# Mutating a minibinder against a tyrosine–tRNA ligase domain

Our target was a Bacteroidota protein containing a tyrosine–tRNA ligase SYY-like C-terminal domain: MNIEERDLLDIFEGVPQFDIAKSDLEPGIQIIDLLAQKSKVFQSNGEARRMLQSNAVSINKLKVTADKVLKLDDLIKGKYILVQKGKKNYFLLKVV

We began with this 74-residue minibinder: RKKMSKKARRRLLIRLLKELNREHGFQDELADINFEELEEDEDDDDDDDDDASDEKFRKLQLIFFKVLIKLQKQ

Structure prediction before any mutation:
């Protein structure tokens, strides 16, 4: 079976989503910049750093630290990143 | 674009997971999911907007993404 983008978007409707420019990812982006500056998963760099230091952040189901650099290789289906923030919050980043 | 209802999104997600399991055998990823129990909850006429229902759907969404990651590795 082929999973279509429309089905993915329908399943994740209601999940907060952010558009990320492909040009921001091409050179690599620091995770704090991605999550607090290029998206609003976190409200500030400080909030993002504190959550990363407490091991409360996962990228694509893997726990990450503040030194993570995200690149195009991290994209799922060439377009998506799933961010989990704490136990109950998750966000979908969509590269455009 | 028409907004899909919460029940319809859950039904779609359950269907896709069952099809992926049948085609690819994601036994380890789906081991914690009882599809018969989830489908029984879907047929219940009770209000399913409580925290337990939301948590079940969220778990399925996250498992679905994990399956997508596995498909990409294949």
């Amino acid at each position: 079976m082929n999973i279509e983008e429309r089905d993915l978007l329908d399943i994740f409707e209601g999940v907060p989503q952010f558009d990320i420019a492909k040009s921001d990812l091409e050179p690599g982006i620091q995770i704090i910049d991605l999550l607090a500056q290029k998206s609003k998963v976190f409200q500030s760099n400080g909030e993002a750093r504190r959550m990363l230091q407490s091991n409360a952040v996962s990228i694509n189901k893997l726990k990450v630290t503040a030194d993570k650099v995200l690149k195009l290789d991290d994209l799922i289906k060439g377009k998506y990143i799933l961010v989990q923030k704490g136990k109950k919050n998750y966000f979908l980043l969509k590269v455009v | 674009r028409k907004k899909m209802s919460k029940k319809a999104r859950r039904r779609l997600l359950i269907r896709l997971l069952k099809e992926l399991n049948r085609e690819h055998g994601f036994q380890d990823e789906l081991a914690d999911i009882n599809f018969e129990e989830l489908e029984e909850d879907e047929d219940d006429d009770d209000d399913d907007d409580d925290d337990a229902s939301d948590e079940k759907f969220r778990k399925l969404q996250l498992i679905f993404f994990k399956v997508l990651i596995k498909l990409q590795k294949q």

At the site, binder helix 1 lay along the target's N-terminal stretch, from M1 to E13. Helix 3 covered target F12, I76, L82 and Y90, beside the loop residues N60 and K61. Every structure and binding change here came from computational prediction, with nothing measured.

## 1. Q61H+F65W

Under Q61H+F65W, predicted affinity went up. Both positions sat on helix 3. Histidine kept glutamine's hydrogen bonds to target Y90 and the I11 backbone. Tryptophan kept phenylalanine's packing against target F12, I76 and L82, reached Y80, I81 and L92, and hydrogen-bonded to N60. Its larger ring probably filled this hydrophobic pocket better, though neither mutation was tested alone. This became the parent sequence, our basis for comparison.

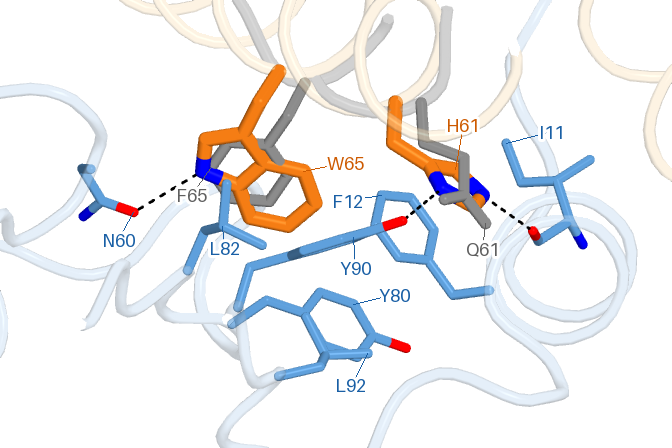
F65W and Q61H by target F12, N60, L82 and Y90, with old side chains gray, new ones orange and target residues blue. Here and below, any dashes link polar atoms that lie close in one sampled model; the text follows the consensus of the predictions, so the two can differ.

## 2. R9K+L13D+R58L

Introduced into the parent sequence, R9K+L13D+R58L produced a large loss in predicted binding, with no reliable pose. Binder R9 had touched target D10 and E13, while R58 had contacted K87, K88 and Y90. Binder L13 had covered target I11, where a charged aspartate would plausibly be unwelcome.

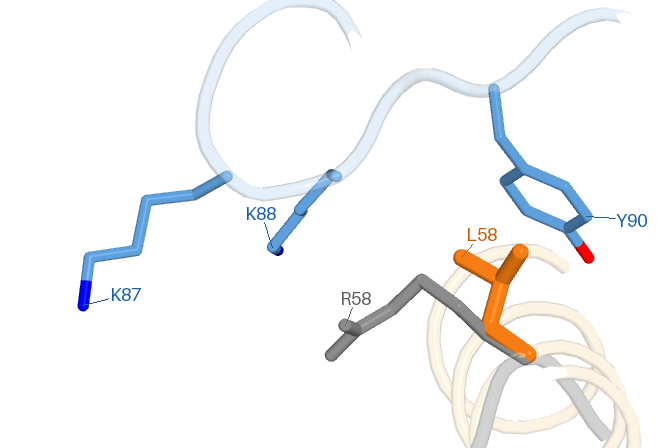
R58L, overlaid on the parent's pose, by target K87, K88 and Y90.

## 3. L12D+R58Y+W65L

L12D+R58Y+W65L rendered the binder far less potent in the prediction, and its placement became uncertain. Aspartate replaced another leucine covering target I11, tyrosine replaced the arginine beside Y90, and leucine offered the pocket much less surface than tryptophan. Any of these could have mattered.

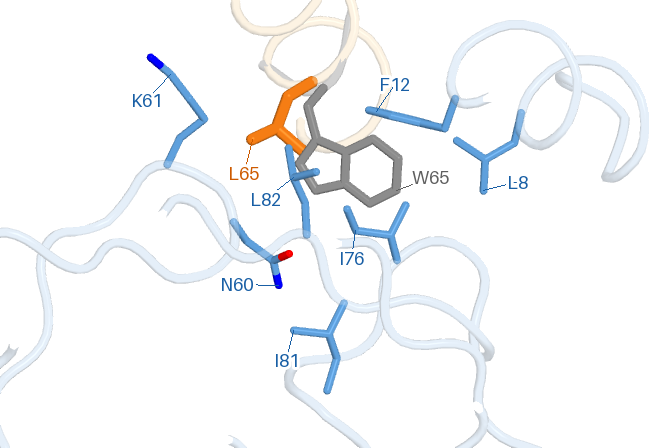
W65L by target F12, N60, I76 and L82.

## 4. M4L+E19R+W65M+K66S

Under M4L+E19R+W65M+K66S, computed affinity went down. Binder positions 4 and 19 still touched target D10 and M1, respectively, and S66 gained a hydrogen bond to target K61. But methionine at 65 retained only F12, I76 and L82 in the pocket and lost the N60 bond, making it the likeliest cause.

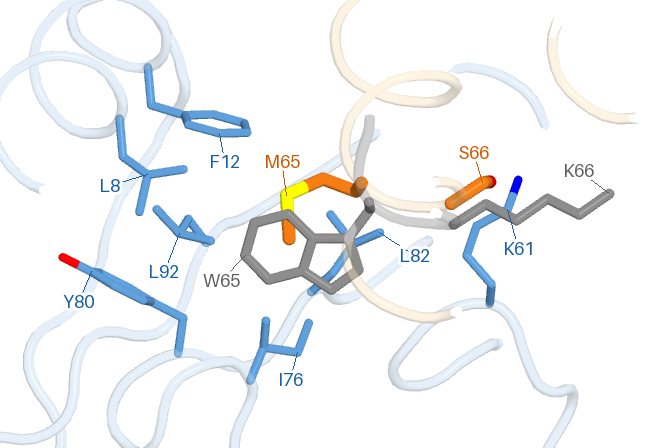
W65M and K66S by target F12, K61, I76 and L82.

## 5. K66S+I69V

Added to the parent sequence, K66S+I69V produced no net change in predicted binding. Serine hydrogen-bonded to target K61, where two lysines had previously met, and valine preserved isoleucine's packing against target N60 and I76. The smaller side chains seemed tolerated, but we kept the parent.

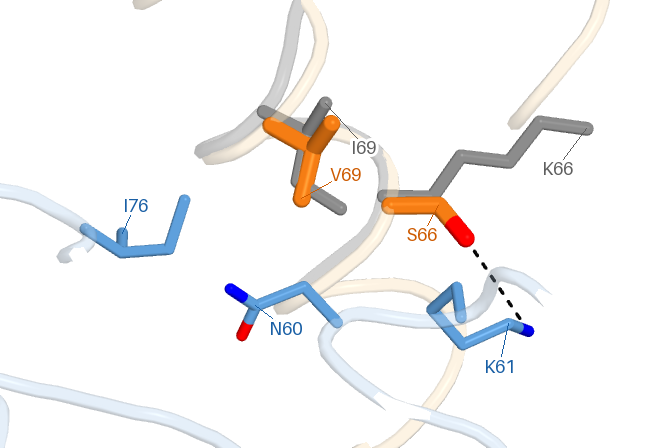
I69V and K66S by target N60, K61 and I76.

## 6. R9L+L16R

R9L+L16R left the binder less potent in the model. On helix 1, R16 formed a salt bridge with target D7 and still touched I11. However, L9 only grazed target D10 and I11, whereas arginine had lain against the acidic D10 and E13. The new bridge apparently could not compensate.

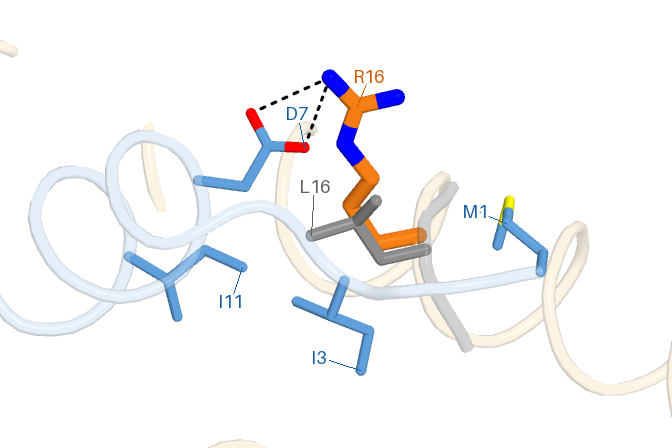
L16R by target M1, I3, D7 and I11.

## 7. L12N+R58Y+W65L

With L12N+R58Y+W65L, expected affinity fell sharply, and no dependable pose emerged. This was design 3 with a neutral asparagine at 12, so aspartate's charge alone could not explain that earlier loss. Both designs gave up hydrophobic cover over target I11, along with binder R58 and W65.

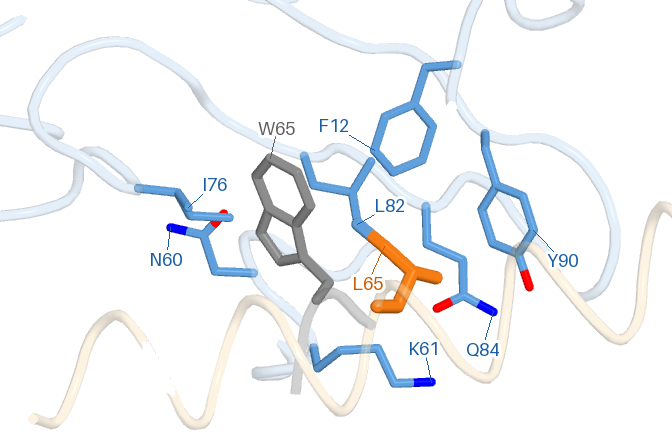
W65L by target F12, I76, L82 and Y90.

## 8. E19R+F26V+L38E

Introduced into the parent sequence, E19R+F26V+L38E produced a gain in predicted binding. Binder position 19 traded packing on target M1 for a hydrogen bond to the N2 backbone, a natural job for arginine. Binder L68 and L71 now met M1, while E23 released it. Positions 26 and 38 made no lasting target contact, although indirect effects remained possible. This became the parent.

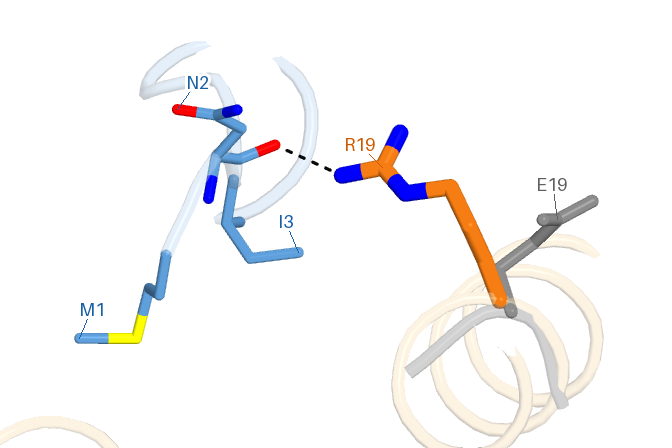
E19R by target M1, N2 and I3.

## 9. R58I+L62V

R58I+L62V made the modelled binder much less potent. I58 still touched target K88 and Y90 but lost the hydrogen bond to the K87 backbone. V62 left target Q84 for K61 and Y90, and binder H61 lost its hold on Y90. These β-branched residues, less suited to helices, may have disturbed helix 3.

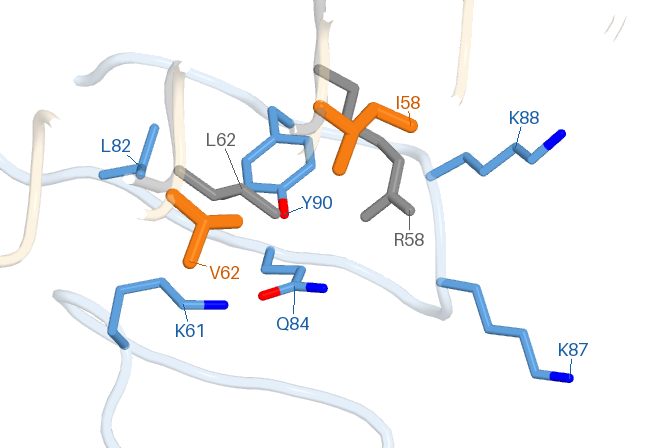
R58I and L62V by target K61, Q84, K87, K88 and Y90.

## 10. K3N+R19F+H61I+Q72V

Under K3N+R19F+H61I+Q72V, predicted affinity dropped steeply. Each mutation removed polar interactions: binder K3's salt bridge to target E13, R19's bond to N2, H61's bonds to I11 and Y90, and Q72's bonds to the L75 and K77 backbone. Nonpolar side chains at 19, 61 and 72 could not supply those hydrogen bonds, which probably contributed.

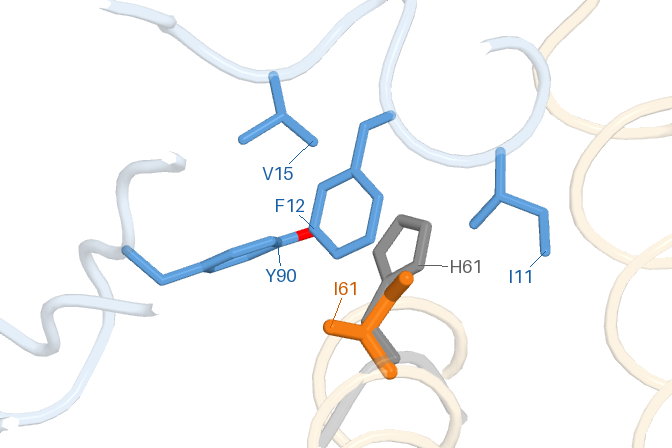
H61I by target I11, F12, V15 and Y90.

## 11. F57Y+L62V

In the parent sequence, F57Y+L62V produced a large loss in computed binding. Phenylalanine had scarcely reached the target, and tyrosine added a hydrogen bond to the target's I11 backbone. Yet V62 again abandoned target Q84 and touched K61. With design 9, this cast suspicion on valine without isolating it.

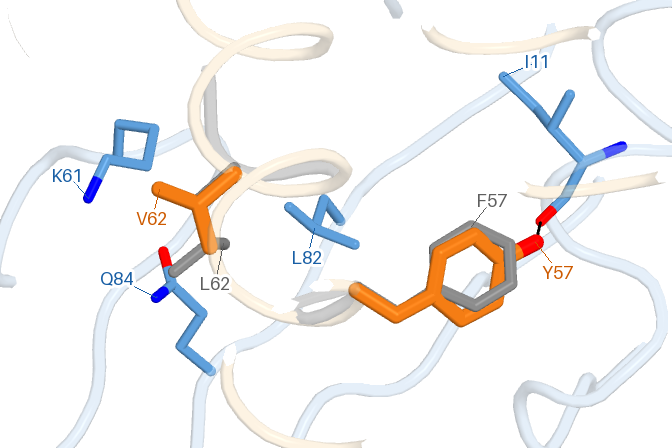
L62V and F57Y by target I11, K61, L82 and Q84.

## 12. L12P+R19D

L12P+R19D rendered the binder far less potent, as modelled. P12 lost contact with target I11, D19 lost the bond to N2, and binder M4 and R9 let go of D10. Proline likely distorted helix 1, while aspartate could not replace arginine as a hydrogen-bond donor.

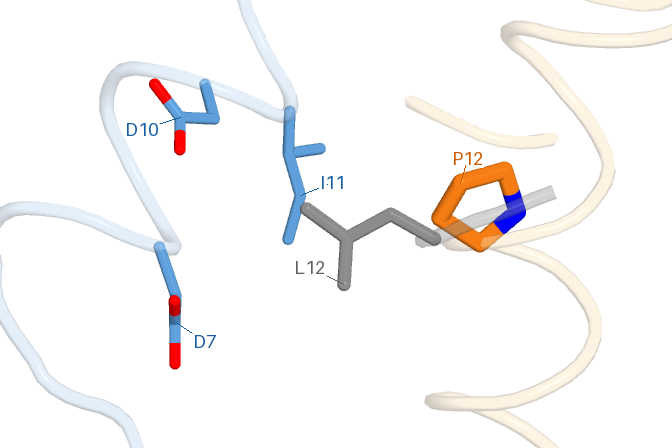
L12P by target D7, D10 and I11.

## 13. R1S+D44K+K66S+I69V

Under R1S+D44K+K66S+I69V, predicted affinity rose. S66 again hydrogen-bonded to target K61, V69 kept N60 and I76 but left K61, and binder W65 added packing against N60 and K61. Positions 1 and 44 had no stable target contact before or after. Since K66S+I69V had been neutral in an earlier parent, the contacts did not fully explain this gain. We carried all four mutations forward.

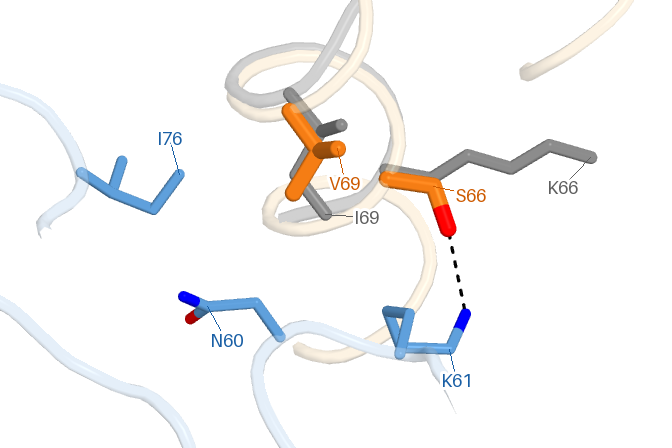
I69V and K66S by target N60, K61 and I76.

## 14. R9F+L62F

Introduced into this parent sequence, R9F+L62F produced a severe loss in predicted binding, leaving no trustworthy pose. Phenylalanine at 9 removed the positive charge beside target D10 and E13, along with a hydrogen bond to the E13 backbone. At 62, the ring may have been too bulky beside target Q84.

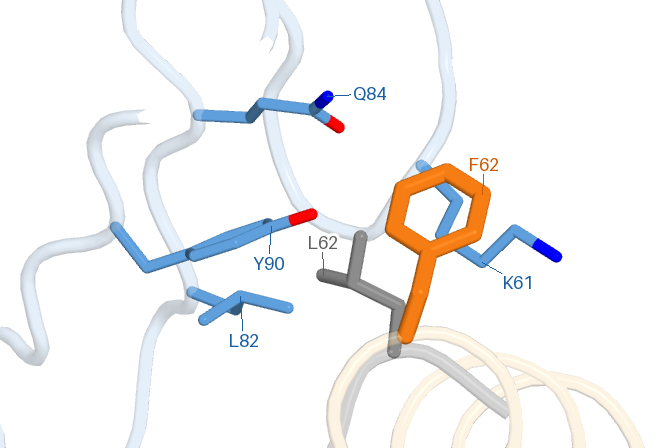
L62F by target K61, L82, Q84 and Y90.

## 15. L13V+A52E+Q72N

L13V+A52E+Q72N left the binder less potent by prediction. V13 still touched target I11, N72 kept the bonds to the L75 and K77 backbone, and position 52 stayed off the interface. However, binder L16 lost target I11, W65 lost its K61 contact and V69 lost I76. The shorter side chains may have shifted the helices.

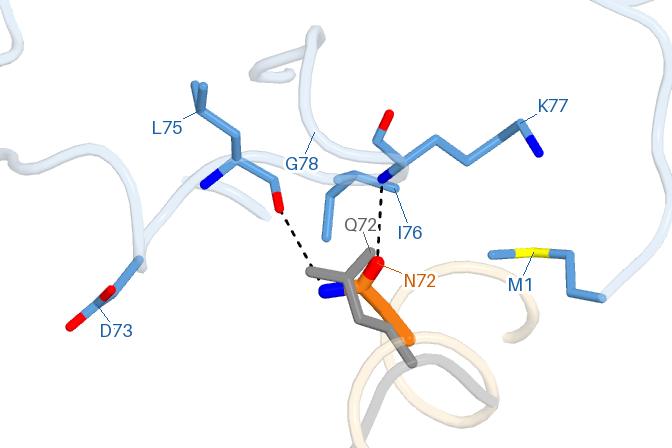
Q72N by target L75, I76 and K77.

## 16. R9H+W65E+Q72T

Under R9H+W65E+Q72T, computed affinity fell a long way, and the binder could not be placed reliably. Glutamate put a charge where tryptophan had filled the hydrophobic pocket, probably a heavy penalty. Histidine offered target D10 and E13 little positive charge, and threonine may have been too short to reach the L75 and K77 backbone.

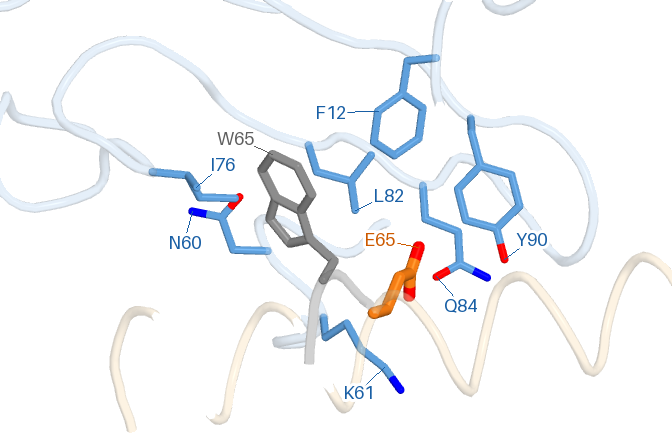
W65E by target F12, N60, I76 and L82.

## What this target wanted

Design 13 was the best overall, with a confidently modelled interface and far better predicted binding than the start. It carried R1S+E19R+F26V+L38E+D44K+Q61H+F65W+K66S+I69V: SKKMSKKARRRLLIRLLKRLNREHGVQDELADINFEEEEEDEDKDDDDDDDASDEKFRKLHLIFWSVLVKLQKQ

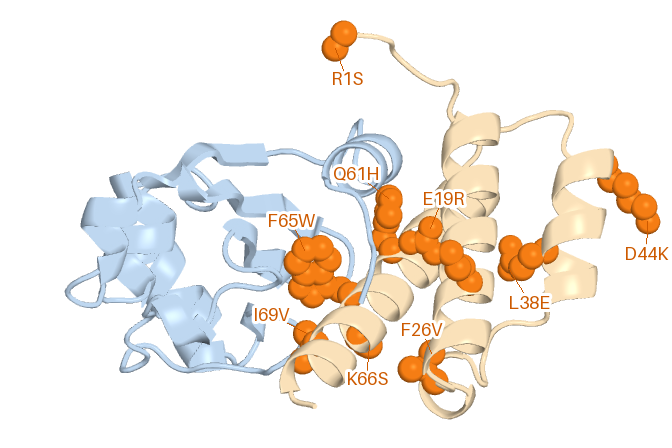
The final complex, with the target pale blue, the binder pale orange and side chains changed from the start as orange spheres.

Because mutations always came in groups, each positional preference was an inference. The predictions favored tryptophan at binder position 65, filling the pocket around target F12, I76 and L82 and hydrogen-bonding to N60. They favored leucines at 12, 13 and 16 over target I11, and leucine at 62 beside Q84.

Around that core, they favored polar partners: arginine at 9 by target D10 and E13, arginine at 19 by N2, arginine at 58 by K88 and Y90, histidine at 61 bonding to I11 and Y90, and glutamine at 72 reaching the L75 and K77 backbone. Serine at 66 and valine at 69 fitted well enough.

The predictions argued against smaller or charged residues at 65, polar residues or proline at 12, valine or phenylalanine at 62, and exchanging those polar partners for nonpolar side chains.